# Reshaping a nanobody interface with a DUF59 domain-containing protein

The surface this nanobody covers on its target, a DUF59 domain-containing protein from Acetobacteraceae, is built mostly from loops. It combines a glutamate and several polar groups with a set of hydrophobic side chains.

Target sequence: MTDKNTEAFHENVESDKPVLENNDQSSKEIGLPDQDDVIAAISTVYDPEIPVNVYELGLIYTIDLHDDGRVEIEMSLTAPNCPSAQELPEMIRLAVLAAPKVSSVEVRIVWDPPWDMSRMSDDARLALNLF

Starting nanobody sequence: QVKLQESGGGLVQPGGSLRLSCASSVPLSSFYFMGWYRQAPGKQRELVAGILGRYTPTYADSVKGRFTISRDDAKNTVFLQMNSLTTEDTAVYYCNAATFEGGVRTEYWGQGTQVTVSS

Predicted complex (target, then binder):
């Protein structure tokens, strides 16, 4: 066994461990966001009348992710006259803006196709006992 | 104690109309869901129509375009307007409402009202 490829044994040149407890608030790496991180952020936002998060409710129609950290979201609402029409897009924008690598977020409401209950996830329908 | 009371059932000819009412002893804003189920003889109870939250109606495929659900929050009442009735709509219709508090879902049911469509 002449494996001498254990070269660099003094290579615990570990990069400086970042001290994460204090400095991550002021510096944010920007780049192509991970879709799962964006979905997780959206999933923290709940409809004020239906106890289901907006992602499981099926309100998010498209998510476009860009290399420069821009996120573009098209969404709908469960009804056009719902009071949440005034607040949900901004709540979603702020939640997604906090996700890793995100630099900016645009949320647009679309009405076509209209939302209906078939867009709700199976898990959400079961939890609410709607079928 | 939440109480739901149905009214408006009866006998009607095919093609006719009925309007069901369900009065709640508490404000309708207490419920994330309120609506109507029906059960025909020998069949399982099925959802007919409901309102999610305050603004979002849903309908079974078999009644879309014929039935309309609505609510009057001032009267604590939900209505089901049933048009173009057929013998297949004959059933006991039950008012149903649900709350979701602290992760706990609770359902409430009325006693039912008979709708019979017959010539």
């Amino acid at each position: 066994m002449t494996d001498k490829n254990t070269e660099a044994f003094h290579e615990n040149v570990e990069s400086d461990k970042p001290v994460l407890e204090n400095n991550d608030q002021s510096s944010k790496e920007i780049g192509l966001p991970d879709q799962d991180d964006v979905i997780a952020a959206i999933s923290t936002v709940y409809d004020p009348e239906i106890p289901v998060n907006v992602y499981e409710l099926g309100l998010i129609y498209t998510i476009d992710l860009h290399d420069d950290g821009r996120v573009e979201i098209e969404m709908s609402l469960t009804a056009p006259n719902c009071p949440s029409a005034q607040e949900l897009p901004e709540m979603i924008r702020l939640a997604v803006l906090a996700a890793p690598k995100v630099s900016s977020v645009e949320v647009r409401i679309v009405w076509d196709p209209p939302w209906d209950m078939s867009r709700m996830s199976d898990d959400a329908r079961l939890a609410l006992n709607l079928f | 104690q939440v109480k739901l009371q149905e009214s408006g059932g009866g006998l009607v000819q095919p093609g006719g109309s009925l309007r069901l009412s369900c009065a709640s002893s508490v404000p309708l804003s207490s419920f994330y869901f309120m609506g109507w189920y029906r059960q025909a003889p020998g069949k399982q109870r099925e959802l007919v129509a409901g309102i999610l939250g305050r603004y979002t109606p849903t309908y079974a495929d078999s009644v879309k375009g014929r039935f309309t659900i609505s609510r009057d929050d001032a009267k604590n009442t939900v209505f089901l307007q049933m048009n173009s009735l057929t013998t297949e709509d004959t059933a006991v219709y039950y008012c149903n409402a649900a709350t979701f508090e602290g992760g706990v879902r609770t359902e409430y049911w009325g006693q039912g009202t008979q709708v019979t469509v017959s010539s």

All structures and outcomes here are computationally predicted and judged at the binding interface, not measured. Numbering runs sequentially along each chain, without an antibody scheme. Each step mutates the working design, the best binder so far, and is compared with it.

## Step 1: Y32A and L52M

Introducing Y32A and L52M into the binder greatly lowers its predicted affinity. Y32 in CDR1 rests against target P51 and L128 and hydrogen-bonds to the L128 backbone, while L52 in CDR2 meets target I50 and M117. The variant cannot be placed reliably. Losing the tyrosine's ring and hydroxyl is a plausible cause, although the more flexible methionine may contribute.

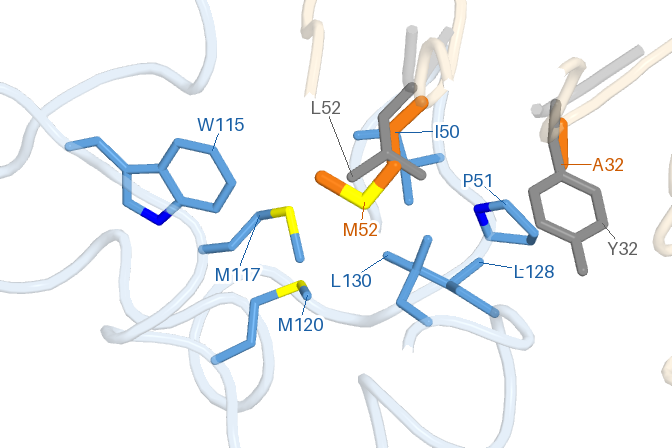
Y32A and L52M near target I50, P51, M117 and L128, with old side chains gray, new ones orange and target residues blue. The close-ups each come from a single predicted structure, whose polar contacts are dashed; the text follows the consensus of the predictions, so the two can differ.

## Step 2: T56D and T58A

In terms of predicted binding, T56D with T58A is a large setback. In CDR2, T56 hydrogen-bonds to target T78 and lies against W115, and T58 touches target M117. No dependable complex emerges for the variant. Aspartate may bring charge into a poorly suited site, while alanine offers less surface to the methionine.

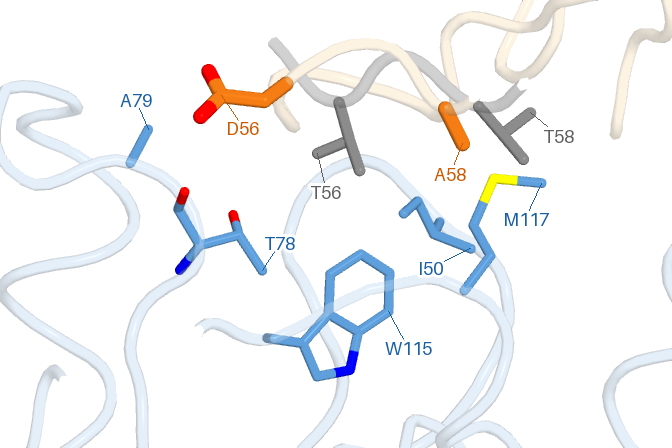
T56D and T58A beside target T78, W115 and M117.

## Step 3: R105T

Predicted affinity increases following R105T. In CDR3, R105 lies along target L128 and N129, whereas T105 hydrogen-bonds to the backbone of target A127. Binder F100 also gains contact with target L128. A short polar side chain may suit this backbone better than a long, charged one. R105T joins the working design.

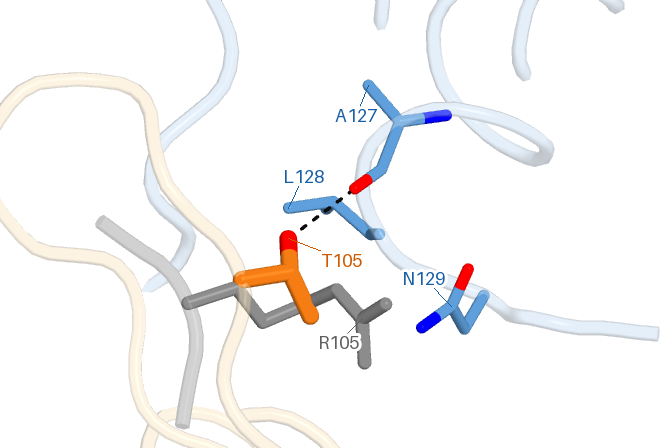
R105T beside target A127, L128 and N129.

## Step 4: Y55Q and T105Y

The pair Y55Q and T105Y loses heavily in modelled binding. Y55 in CDR2 sits against target E49, C82 and P83, and T105 bonds to the target's A127 backbone. The variant's placement is uncertain. Glutamine gives up a flat ring, and tyrosine is probably too long to reproduce the threonine's bond, so either could be responsible.

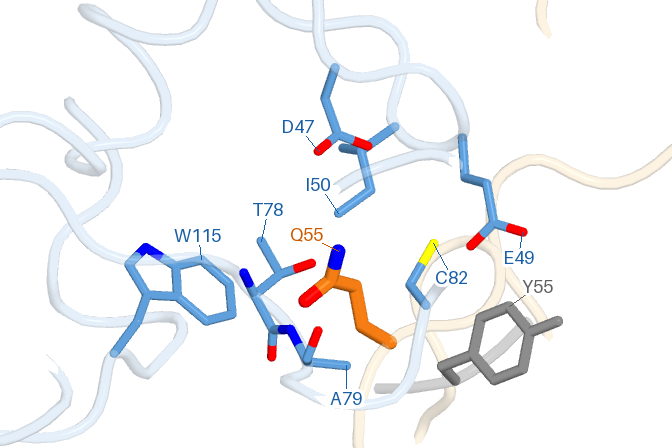
Y55Q near target E49, A79 and C82, with the variant overlaid on the earlier design's pose.

## Step 5: L28I and Y55H

Binding-wise, the variant with L28I and Y55H is predicted to be improved. Position 28 in CDR1 makes no consistent target contact with either side chain. H55 gives up the tyrosine's contact with target P83, stays against E49 and C82, and hydrogen-bonds to E49 through both its backbone and its side chain.

A compact ring that donates a hydrogen bond suits a glutamate, which makes histidine the likelier contributor, though its effect is not isolated. Both mutations are carried forward.

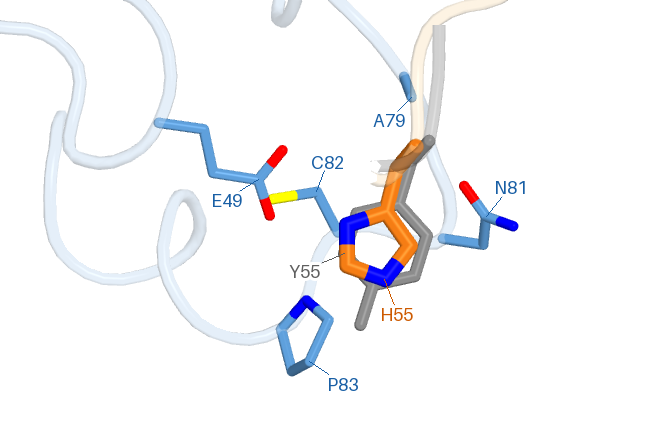
Y55H beside target E49, C82 and P83.

## Step 6: H55Y and E107N

The variant with H55Y and E107N is predicted to be a far worse binder than the working design. The restored tyrosine touches target C82 and P83 but loses the bonds to E49. In CDR3, E107 hydrogen-bonds to target N129, which the shorter N107 hardly reaches. Binder F100 also leaves target L128. Losses in both loops may add together.

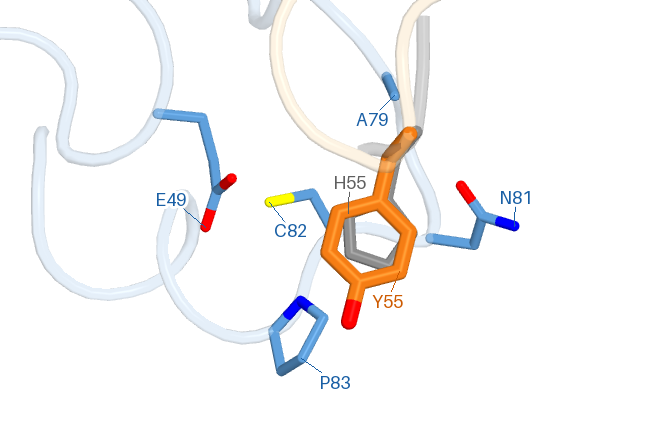
H55Y near target E49, C82 and P83.

## Step 7: P57T and F100I

Introducing P57T and F100I sharply lowers computed affinity. P57 in CDR2 has no lasting target contact, while F100 in CDR3 leans on target P51 and L128. The variant finds no convincing fit. Branched isoleucine may cover this nonpolar surface less well than a ring, and removing proline may loosen CDR2.

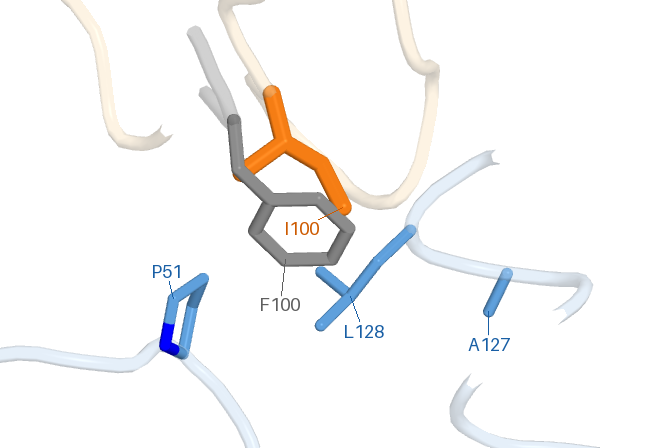
F100I beside target P51, A127 and L128.

## Step 8: F33M and G53Y

For modelled binding, F33M with G53Y is a long way backward. F33 in CDR1 contacts target L130, and G53 in CDR2 only grazes target E49 and I50. Without a reliable structure for the variant, the cause is conjectural: tyrosine may crowd the space beside glycine, or methionine may replace the aromatic ring poorly.

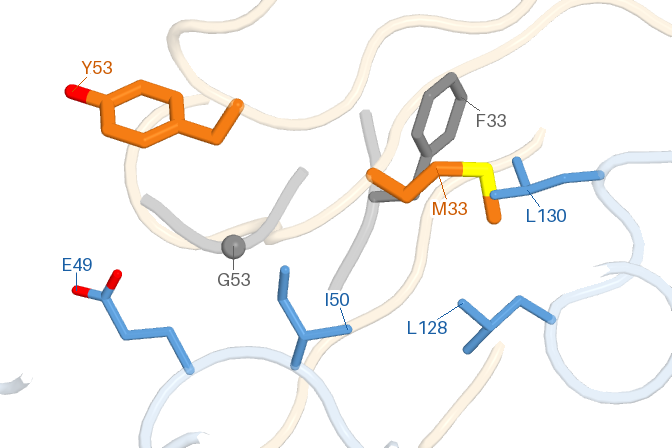
F33M and G53Y near target E49, I50, L128 and L130.

## Step 9: H55R

Expected affinity decreases following H55R. Arginine forms a salt bridge with target E49 and touches A79, N81 and C82, but the histidine's hydrogen bonds and close fit to E49 are gone. Opposite charges look attractive here, yet the geometry of the smaller ring apparently counts for more.

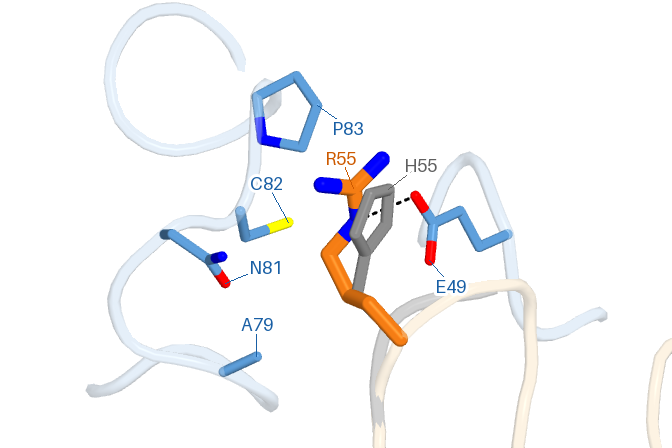
H55R among target E49, A79, N81 and C82.

## Step 10: E107Q

E107Q is a heavy loser in predicted binding. E107 rests against target N129 and hydrogen-bonds to it, and the variant has no well-defined bound position. Glutamine is similar in size but uncharged, so it may accept that bond less strongly. The contacts alone do not explain so large a drop.

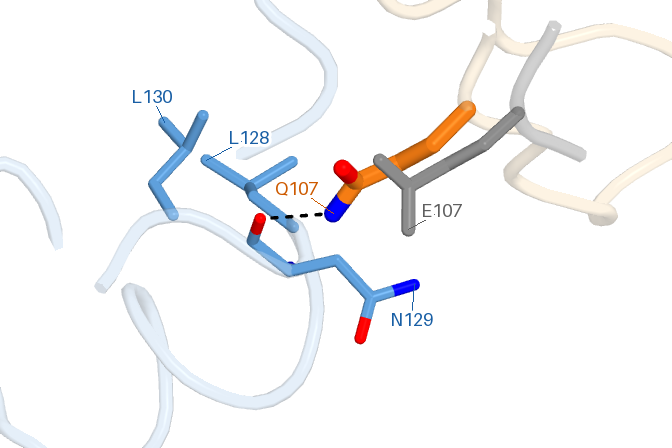
E107Q beside target L128, N129 and L130.

## Step 11: H55Y and E107Q

With H55Y and E107Q together, predicted binding is about unchanged. Y55 loses the hydrogen bonds to target E49 but spreads across E49, N81, C82 and P83. Q107 touches target N129 without bonding to it, and binder framework residue L47 gains contact with target M117.

The added packing may offset the lost bonds. The cost of E107Q evidently depends on the surrounding sequence, and the bond to N129 appears dispensable. The working design keeps H55 and E107.

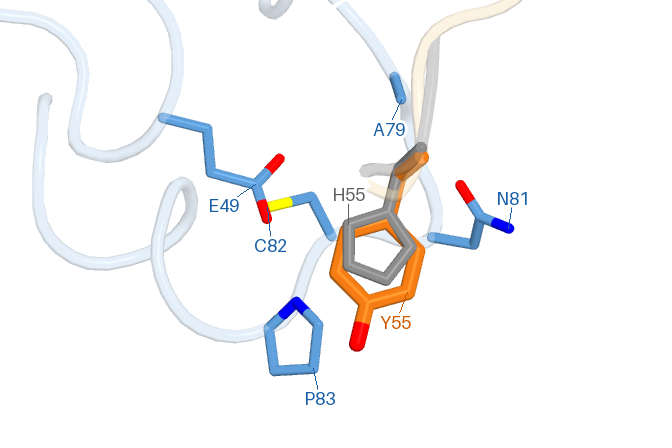
H55Y among target E49, N81, C82 and P83.

## Step 12: Y32G

The Y32G variant is modelled as a much poorer binder than the working design. Glycine removes both the ring that meets target P51 and L128 and the hydroxyl available to the L128 backbone, and no trustworthy complex results. This single mutation supports the idea that losing Y32 hurts in step 1, although glycine may also make CDR1 more flexible.

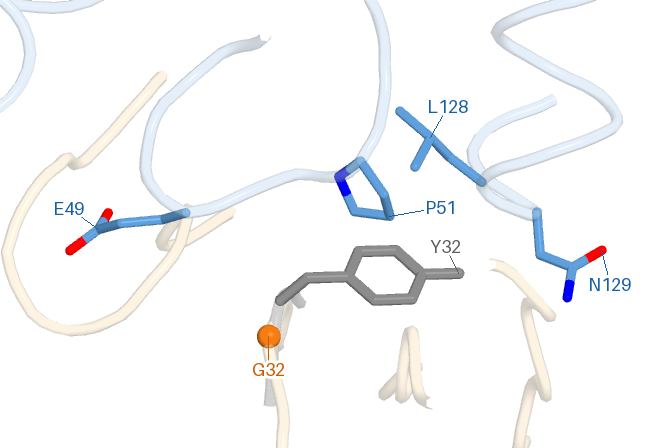
Y32G near target P51 and L128.

## Step 13: G53P and T105N

Introducing G53P and T105N greatly reduces expected affinity. G53 skims target E49 and I50, and T105 bonds to the backbone of target A127. How the variant sits is unresolved. Proline may forbid a backbone shape that glycine allows, and asparagine, though polar, may position its bonding group differently from threonine.

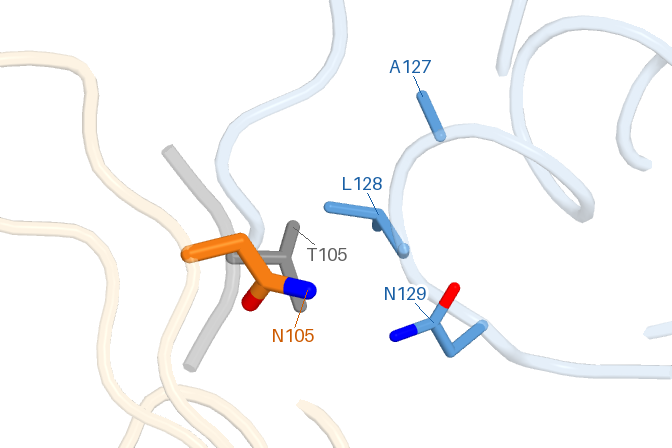
T105N near target A127, L128 and N129, with the variant overlaid on the earlier design's pose.

## Step 14: F100Y

In terms of computed binding, F100Y is a major setback. F100 lies against target P51 and L128, and adding just a hydroxyl leaves the binder without a reliable placement. The site may lack room for that group or a partner for it. Together with step 7, this suggests a preference for a plain aromatic ring.

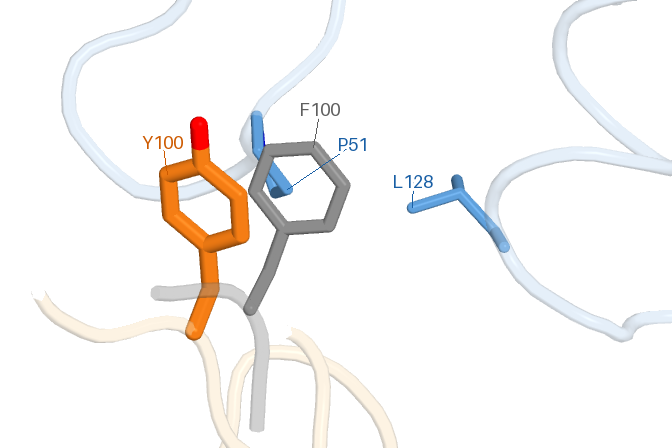
F100Y beside target P51 and L128.

## Step 15: Y32R and G53R

Predicted affinity falls steeply following Y32R and G53R. The mutations replace the ring against target P51 and L128 and the glycine next to target E49 and I50, and the new contacts cannot be assigned. Despite the nearby glutamate, long cationic side chains probably fit these largely nonpolar surroundings poorly.

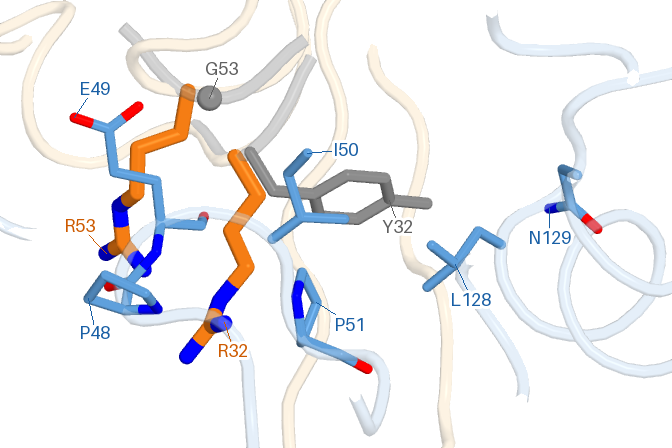
Y32R and G53R near target E49, I50, P51 and L128, with the variant overlaid on the earlier design's pose.

## Step 16: T58I and E107Q

T58I with E107Q is a winner in predicted binding. Where T58 touches only target M117, I58 reaches W115, M117 and L130. Q107 stays against target N129 but loses the hydrogen bond. Elsewhere, binder L47 gains target M117 and binder H55 gains target N81, while binder F100 loses target L128.

Since E107Q alone does badly on the same working design, the gain points to T58I. Isoleucine keeps threonine's branching but is larger and nonpolar, which plausibly fills this hydrophobic patch better. Both mutations are carried forward.

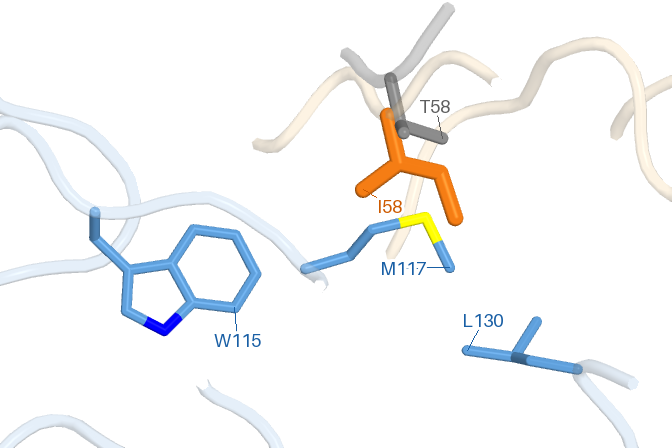
T58I beside target W115, M117 and L130.

## Step 17: T56P

Binding-wise, the T56P variant is predicted to be severely impaired. T56 hydrogen-bonds to target T78 and nestles against T78 and W115, whereas the variant has no credible bound arrangement. Proline lacks both the hydroxyl and the backbone NH, and it may distort CDR2, particularly next to binder P57.

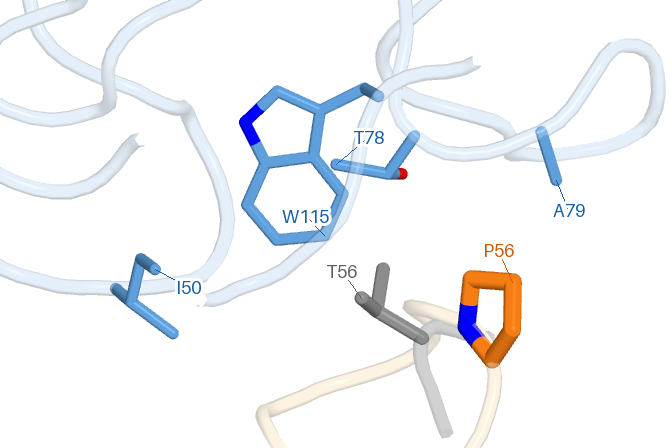
T56P near target T78 and W115.

## Step 18: T56H and I58F

The variant with T56H and I58F is expected to bind far worse than the working design. H56 still touches target T78 and W115 and bonds to the T78 backbone. F58 keeps target M117 but loses W115 and L130, and binder H55 loses its bonds and packing with target E49. The bulkier rings may displace CDR2, although their effects cannot be separated.

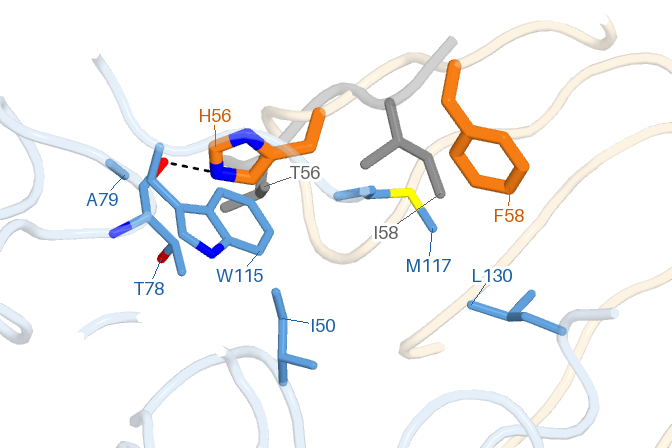
T56H and I58F near target T78, W115, M117 and L130.

## The final design

The best design is the one from step 16, carrying L28I, Y55H, T58I, R105T and E107Q. It is predicted to bind far better than the starting nanobody, and its interface is modelled with confidence.

Final sequence: QVKLQESGGGLVQPGGSLRLSCASSVPISSFYFMGWYRQAPGKQRELVAGILGRHTPIYADSVKGRFTISRDDAKNTVFLQMNSLTTEDTAVYYCNAATFEGGVTTQYWGQGTQVTVSS

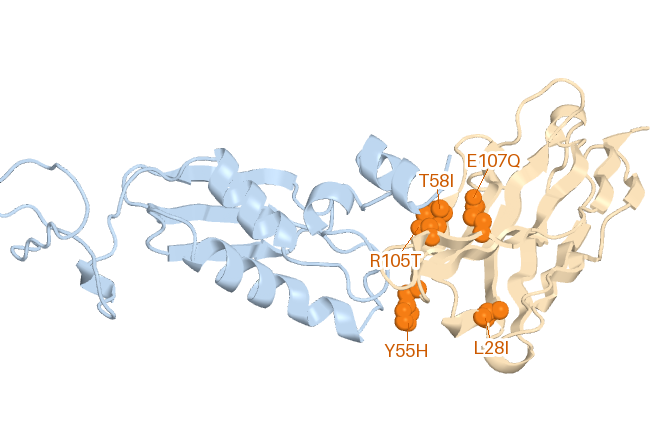
The whole final complex, with the target pale blue, the binder pale orange and the side chains that differ from the start as orange spheres.

## What this target wants from a binder

The predictions favor closely fitted nonpolar side chains on the target's hydrophobic surface. Binder I58 covers target W115, M117 and L130, supported by binder L47 on M117 and by binder F33 and L52 on L130. Around target P51 they favor aromatic rings, specifically tyrosine at binder position 32 and phenylalanine at 100.

At the polar sites they favor compact hydrogen-bonding residues: threonine at binder position 56 for target T78, threonine at 105 for the target's A127 backbone, and histidine at 55 for target E49, although tyrosine serves there in one combination. Binder framework residue Y37 bonds to the backbone of target N129. Glutamine at binder position 107 fares acceptably only alongside T58I or H55Y.

The mutations the predictions most directly discourage are Y32G, F100Y, T56P and, less severely, H55R. Replacing binder G53, enlarging T105 or placing rings at both 56 and 58 also looks unwise, though that evidence comes from paired mutations.